Design review of a nanobody against an antibiotic biosynthesis monooxygenase domain protein

This site asks a binder to deal with charge and grease side by side. The target, an antibiotic biosynthesis monooxygenase domain protein, presents glutamates and arginines, which are costly to strip of water, among aliphatic and aromatic side chains that favor burial.

Target sequence: MIARVWHGATKPQHADAYESMLKPELLPGLSKIAGYKGSYFLRRDLGQEVEFITMIFWESLDALKAFAGPDYELSIIPEERRQYLSKHDEKAAHYEVVSQASPLAR

Starting nanobody sequence: EVQLLESGGGEVQPGGSLRLSCAASGFTVSDYYMSWYRQAPGKQREWVSTINTEGNTYYAESVKGRFTISRDNAKNTLYLQMSSLRAEDTAVYYCAKRRPGLNLPKRDNISWGQGTLVTVKP

In silico complex, binder last:
């Protein structure tokens, strides 16, 4: 299982709009994709900026590549969300999930 | 085959209004993110507005409050109502079919129409 991790930040006045815009696209759109295994959308208020982390889980790297193509590491942010970002990852990081301990999976 | 046919462009005075239409065929507009882009002479194509599959609308800051994106699912048609037009709104306007955004490169490409010219006289 692969975790795709991405970081971005907004100014405080844009944070709520960014958060609410992203949620419908992460949950409903992802559940229909072959190899999607779950996600977390994280927020951290830092005063002068608000940090966001997306963690998207894929059954395998091959499943992710089948959806995203060979340049799967690139972060292609739709303009409607990008306009609110003060900074963001240009490439997402990919991690092999080596262990999982859950009340979340239960 | 996917086709997008823009219409409604023309000449208008500053402060005027126009409604652009994009007739779609080969797919259902409500199943996709539908967008308007524009390209002024000698400039890069820029995003104007998007309507998502749930009907939520988004606008570039330069057009917010002046432009309204909408769709008619019965006619399979996308609209852009433009008001308070300015000289800087002069461009070829393009309709675009898009997949939902996931911060990922997409295997599906953006499908474009041929464009409709909007000229706002100085």
């Amino acid at each position: 299982m692969i975790a795709r991790v991405w970081h971005g930040a907004t100014k405080p006045q844009h944070a709520d709009a960014y958060e609410s815009m992203l949620k419908p696209e992460l949950l409903p759109g992802l559940s229909k994709i072959a190899g999607y295994k779950g996600s977390y959308f994280l927020r951290r208020d830092l005063g002068q900026e608000v940090e966001f982390i997306t963690m998207i889980f894929w059954e395998s790297l091959d499943a992710l590549k089948a959806f995203a193509g060979p340049d799967y590491e690139l972060s292609i942010i739709p303009e409607e969300r990008r306009q609110y970002l003060s900074k963001h990852d240009e490439k997402a990081a990919h991690y092999e999930v080596v262990s999982q301990a859950s009340p979340l999976a239960r | 085959e996917v086709q997008l046919l823009e219409s409604g462009g023309g000449e208008v005075q500053p402060g005027g209004s126009l409604r652009l239409s994009c007739a779609a065929s080969g797919f259902t507009v409500s199943d996709y993110y539908m967008s308007w882009y524009r390209q002024a002479p000698g400039k890069q194509r820029e995003w104007v507005s998007t309507i998502n599959t749930e009907g939520n609308t988004y606008y570039a800051e330069s057009v917010k409050g002046r432009f309204t994106i909408s769709r008619d699912n019965a006619k399979n048609t996308l609209y852009l109502q433009m008001s308070s037009l300015r000289a800087e709104d002069t461009a070829v306007y393009y309709c675009a079919k898009r997949r939902p955004g996931l911060n990922l490169p997409k295997r599906d490409n953006i499908s474009w129409g041929q464009g409709t010219l909007v000229t706002v006289k100085p």

All structures here are computed, and the effect of each substitution is inferred from the modelled interface rather than measured. Numbering is sequential along each chain and follows no antibody scheme. Each step modifies the parent, meaning the best design so far.

In the starting model, the binder's CDR3 runs past target R4, F67 and the loop around I76, while framework residues Y37 and W47 lie against the target helix bearing E79, E80 and Q83.

The first step makes R98→G in CDR3, where the arginine forms salt bridges with target E79 and E80. Incorporating it is predicted to reduce affinity greatly, and the starting design remains the parent. The variant cannot be placed on the target with confidence. Glycine removes the positive charge facing these carboxylates and loosens the backbone, and either could explain the loss.

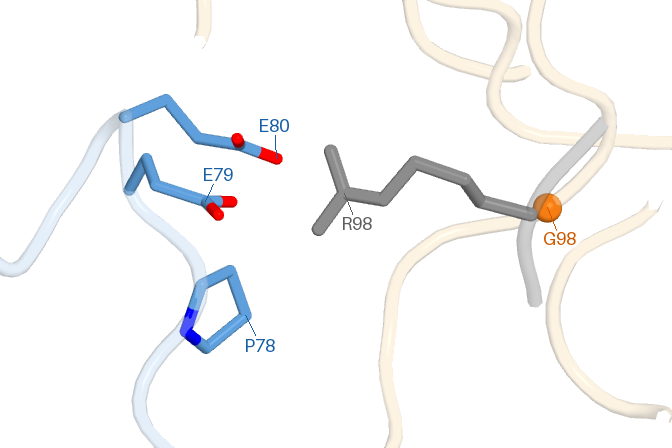
R98→G is overlaid on the parent's pose near target P78, E79 and E80, with the old side chain gray, the new residue orange and target residues blue. Each close-up shows one of several predicted models, with close polar atoms joined by dashes; only those that persist from model to model count as bonds in the text.

Y58→F removes the hydroxyl from a CDR2 tyrosine that rests against target M21 and E80. Relative to the parent, it is likely neutral for binding, and it is not kept. The phenylalanine still meets M21 but leaves E80, which suggests that the hydroxyl contributes little.

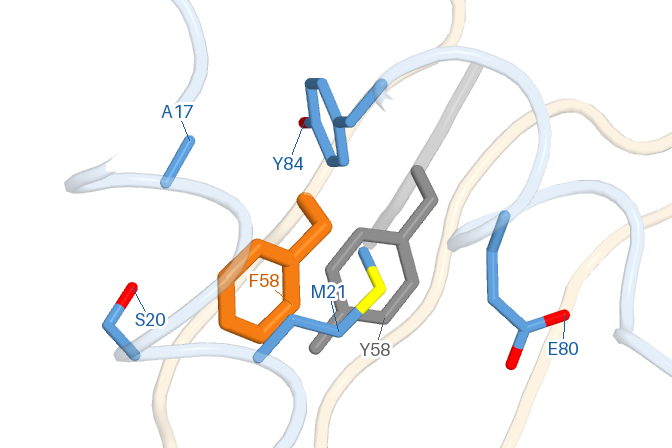
Y58→F is shown with target A17, S20, M21, E80 and Y84.

P105→L replaces a CDR3 proline nestled among target A68, Y72, L74 and I76. The variant's engagement with the target likely fades, so the proline stays. No reliable bound arrangement emerges. Proline's compact ring restricts the backbone and may set a loop shape that leucine cannot maintain.

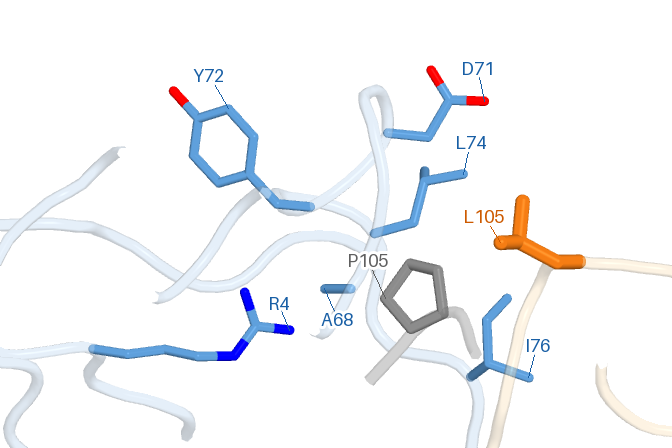
P105→L is overlaid on the parent's pose near target A68, Y72, L74 and I76.

Next door, L104→F changes a leucine that touches target R4 and F67. According to the prediction, this makes the binder better at holding the target, and the variant becomes the parent. The phenylalanine keeps those partners and also reaches target W58, L64 and A68. The larger, flat ring probably fills a hydrophobic pocket that leucine occupies only in part.

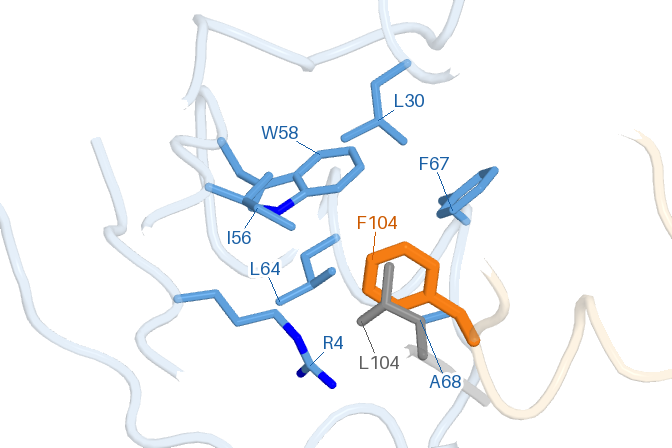
L104→F is shown with target R4, W58, L64, F67 and A68.

Y58→W enlarges the CDR2 ring that lies on target M21 and E80. Given this substitution, the variant is expected to fall short of the parent in binding, and it is set aside. The tryptophan touches M21 and target Y84, and binder E54 gains target P24. In CDR3, however, F104 loses target A68 and P105 loses target D71, so accommodating the indole may shift the whole binder.

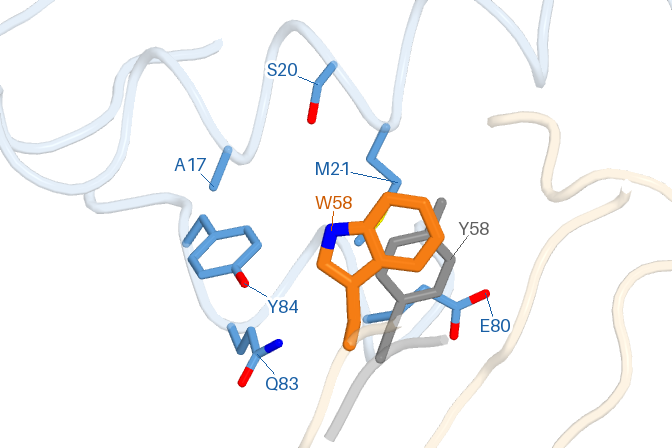
Y58→W is shown with target M21, E80 and Y84.

T50→K puts a positive charge in CDR2, where threonine sits against target E80 and hydrogen bonds to it. Incorporating it is predicted to reduce affinity, and the parent stands. The lysine makes salt bridges with target E25 and E80 but comes close to the like charge of target R81. Hydrogen bonds from binder Y33 to E25 and from binder Y37 to target E79 also disappear. Repulsion and disturbed neighbors plausibly outweigh the new ion pairs.

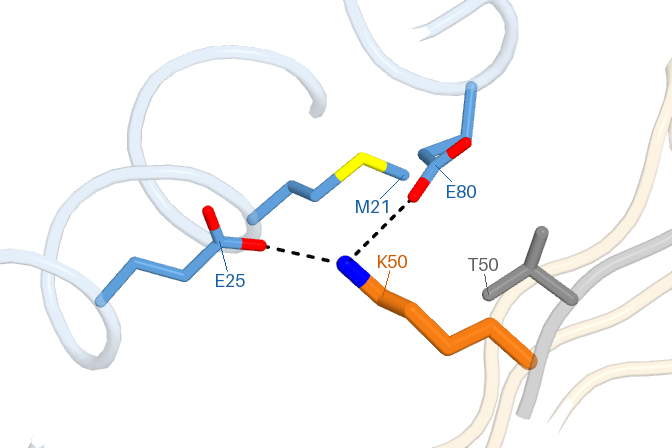
T50→K is shown with target M21, E25 and E80.

The next step combines Y33→L, Y59→F and R99→H. In the parent, Y33 of CDR1 hydrogen bonds to target E25, the backbone of Y59 in CDR2 bonds to target Q83, and R99 of CDR3 has no consistent partner. The set is likely detrimental to binding and is dropped. Binder L33 only grazes E25, F59 loses Q83, and H99 brushes target G29. Polar contacts are lost with little in return, but no single substitution can be blamed.

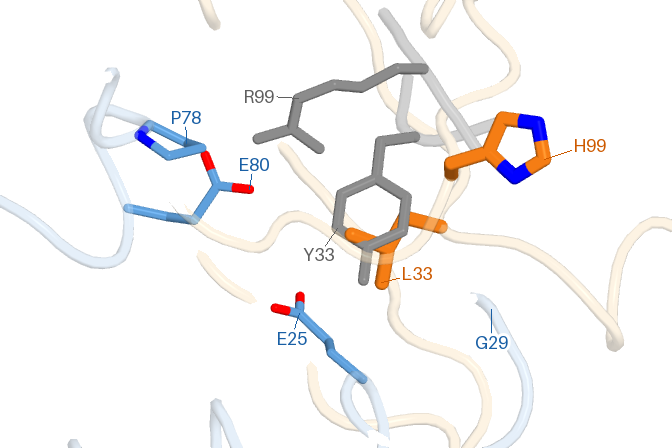
Y33→L and R99→H are shown with target E25, G29, P78 and E80.

T50→K returns alongside G101→N and R107→V in CDR3. The parent's T50 bonds to target E80, its G101 skims target E25, and its R107 lies against target F67 and hydrogen bonds to that residue's backbone. This variant's engagement likely fades sharply, and it is not kept. Its position on the target is too uncertain to read contacts from. The lysine is unfavorable alone, and the CDR3 changes may add to the damage.

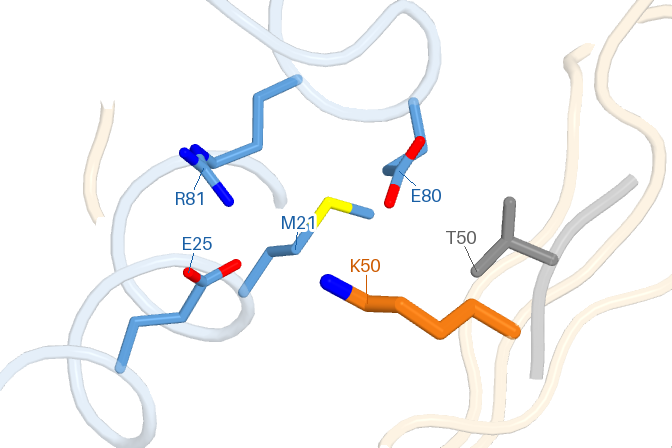
T50→K is shown with target M21, E25, E80 and R81.

Y33→P, R98→F and R107→L together replace the binder's hydrogen-bond partner for target E25, its counter-charge for E79 and E80, and a contact with F67. According to the prediction, they make the binder far worse at holding the target, so the parent is unchanged. No dependable complex is modelled. Losing R98 may be enough, as the glycine variant suggests, though proline could also distort CDR1.

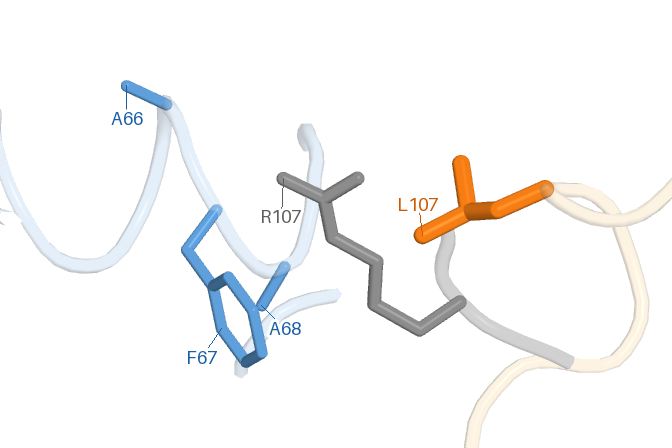
R107→L is overlaid on the parent's pose near target A66, F67 and A68.

Another combination joins Y58→F with P100→F and G101→L. Binder Y58 touches target M21 and E80, while in CDR3 P100 has no lasting contact and G101 hardly reaches target E25. Given these substitutions, the variant is expected to surpass the parent in binding, and all three are carried forward. Binder F58 now lies against target A17, S20, M21 and Y84, and binder F100 against target E25, G29, L30 and I33. Binder L101 fits among target M21, L22, P78 and E80, with a backbone hydrogen bond to R81. Nearby, binder Y37 moves its hydrogen bond from target E79 to E80, which binder T50 releases. The gain plausibly comes from burying more nonpolar surface under CDR3, although this step does not separate the three contributions.

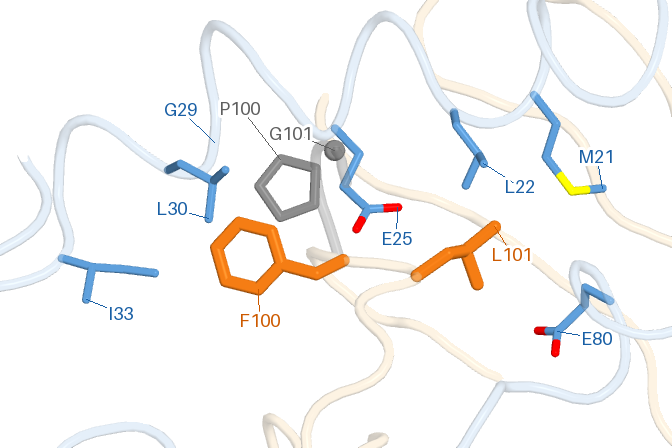
G101→L and P100→F are shown near target M21, L22, E25, L30 and I33, with the old binder overlaid on the new pose.

S35→M, N52→D and R98→S span all three CDRs. In the parent, S35 lightly touches target E80, N52 hydrogen bonds to the backbone of target S20, and R98 rests on target P78 while pairing with E80. Incorporating the set is predicted to reduce affinity greatly, and it is discarded. The variant finds no trustworthy placement. Removal of R98 is again a likely cause, and aspartate also lacks asparagine's ability to donate a side-chain hydrogen bond.

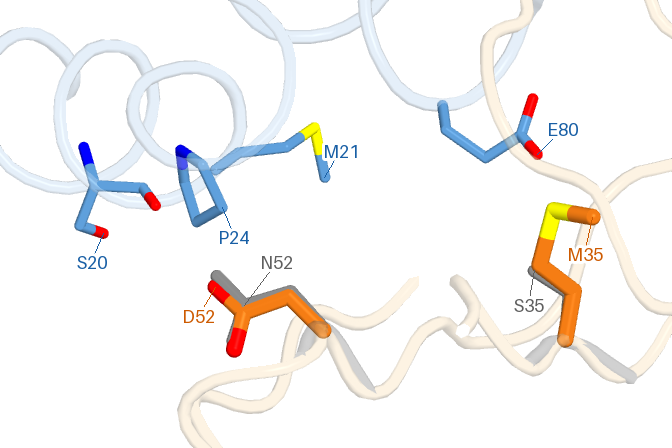
N52→D and S35→M are overlaid on the parent's pose near target S20, M21, P24 and E80.

N56→G removes a CDR2 side chain in glancing contact with target S20. It is likely neutral for binding, and the parent is retained. The glycine has no regular partner, while binder Y37 picks up packing against target E80. The asparagine appears to be peripheral.

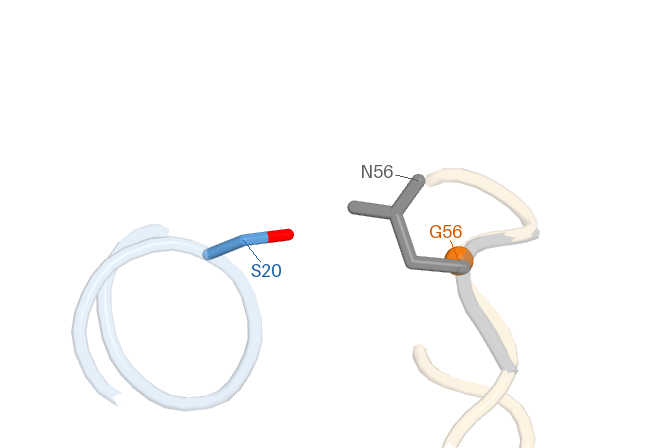
N56→G is shown with target S20.

V29→I adds a methyl group to a CDR1 residue that lies away from the target. The variant's engagement likely remains steady, and valine stays. Isoleucine is also out of contact, which probably explains why this conservative change matters so little.

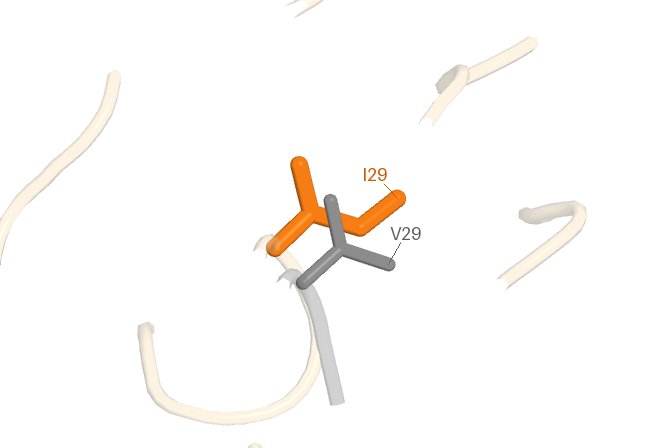
V29→I is shown with no target residue near enough to draw.

N56→H puts an imidazole in place of the amide that brushes target S20. According to the prediction, the binder is no better or worse at holding the target, and the substitution is not adopted. Histidine does form a hydrogen bond to S20, but at the rim such a bond may merely replace one with water.

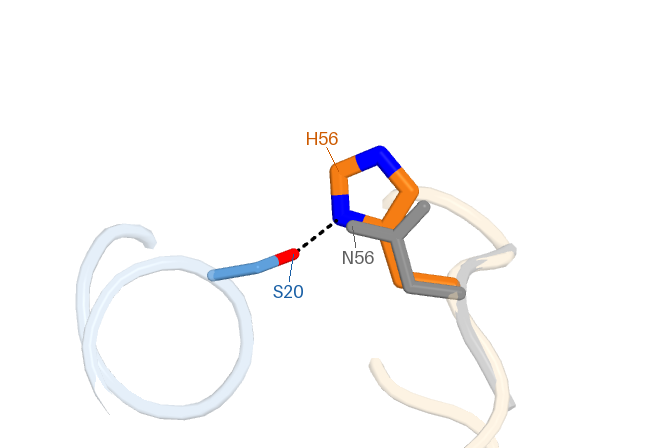
N56→H is shown with target S20.

E54→Y exchanges a CDR2 glutamate that leans on target P24 for an aromatic residue. Given this substitution, the variant is expected to fall far short of the parent in binding, so glutamate remains. The tyrosine still touches P24, but the interface rearranges. Binder Y33 and N52 lose their hydrogen bonds to the target backbone at M21 and S20, and binder W47 loses its backbone bond to target E79. The bulky ring may push the binder out of register, and new bonds from binder W47 and T50 to target E80 apparently do not compensate.

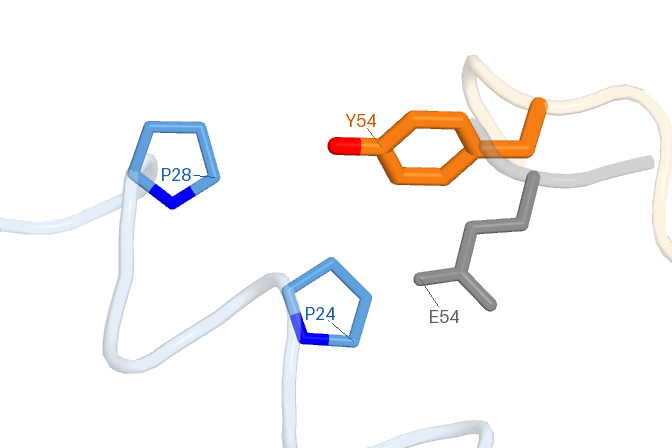
E54→Y is shown with target P24 and P28.

L101→N puts a polar side chain of similar size where the binder's leucine meets target M21, L22, P78 and E80 and bonds through its backbone to R81. Incorporating it is predicted to reduce affinity, and leucine is kept. The asparagine gives up those contacts and only skims target E25, while binder L102 loses target F67. An amide is probably a poor match for this largely nonpolar patch.

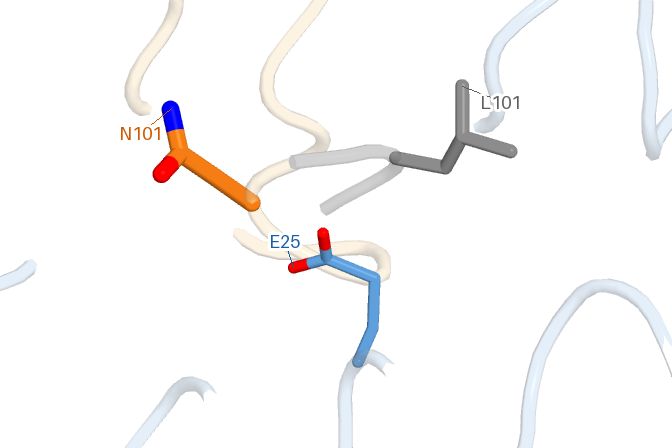
L101→N is shown near target E25, with the old binder overlaid on the new pose.

Y33→A truncates the CDR1 tyrosine that lies on target E25 and hydrogen bonds to the backbone of target M21. It is likely beneficial for binding, and the variant becomes the parent. Alanine scarcely reaches E25, but binder S35 gains a hydrogen bond to target E80, and binder Y37 settles against target E79 and E80. Some contacts go, including the backbone bond from binder Y59 to target Q83. Removing the ring may let the binder sit closer to the acidic helix, though the contacts alone do not clearly explain the gain. The earlier leucine and proline here came with other substitutions, so they do not test this idea.

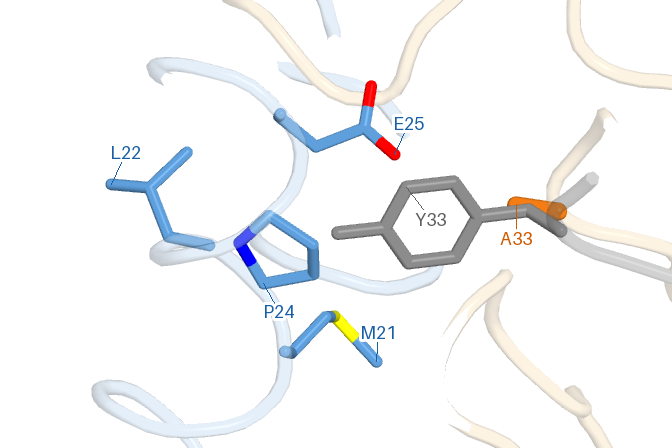
Y33→A is shown with target M21, L22, P24 and E25.

L101→F enlarges the leucine, which now touches target M21, E25, P78 and E80 and makes backbone hydrogen bonds to E25 and R81. The variant's engagement likely fades sharply, and the parent stands. The new ring lies against target F67 instead, while binder F100 takes over E25, P78 and E80, and the contacts just gained by binder S35 and Y37 vanish. Phenylalanine seems too large for the leucine's niche, forcing the loop to rearrange.

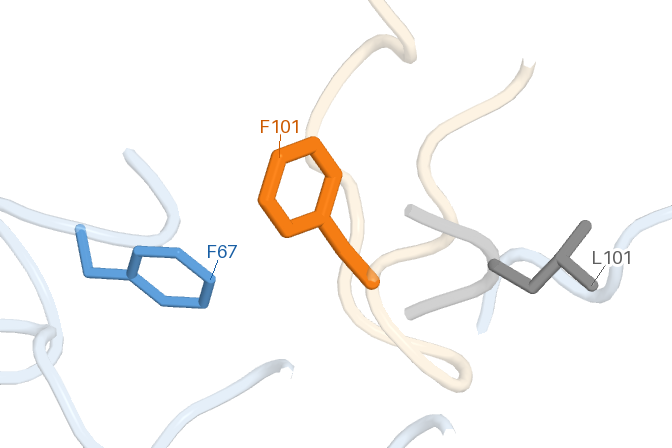
L101→F is shown near target F67, with the old binder overlaid on the new pose.

The best design overall carries Y33→A, Y58→F, P100→F, G101→L and L104→F. It is predicted to bind far better than the starting nanobody, and its interface is modelled with confidence.

Final sequence: EVQLLESGGGEVQPGGSLRLSCAASGFTVSDYAMSWYRQAPGKQREWVSTINTEGNTFYAESVKGRFTISRDNAKNTLYLQMSSLRAEDTAVYYCAKRRFLLNFPKRDNISWGQGTLVTVKP

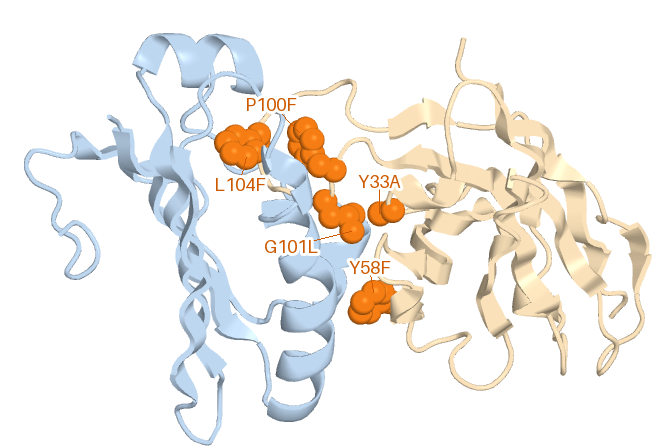
The whole final complex is shown with the target pale blue, the binder pale orange and the side chains that differ from the start as orange spheres.

The predictions favor a binder whose CDR3 combines a well-placed positive charge with hydrophobic side chains of the right size. Binder R98 pairs with target E80, and every variant lacking it fares far worse. Position 104 prefers phenylalanine to leucine in the pocket around target W58, L64 and F67, whereas position 101 prefers leucine to either asparagine or phenylalanine between target M21 and P78. Proline is favored at 105, against target Y72 and L74. Binder F100 ends up on target F67, but its partners vary and its own contribution is not isolated. Binder L102 covers target L26 and L30, and binder N103 hydrogen bonds to target R4, S75 and I76, though neither is tested by substitution.

Outside CDR3, the predictions favor alanine over tyrosine at binder position 33, with S35, Y37 and W47 meeting the target's acidic helix. Position 58 suits a single aromatic ring against target M21, and positions 29 and 56 tolerate the changes tried without benefit. The substitutions to avoid are tryptophan at 58, tyrosine at 54 and lysine at 50, where a charge that reaches the target's glutamates also approaches its R81. Each of these makes new contacts while disrupting existing ones, and each is predicted to weaken binding.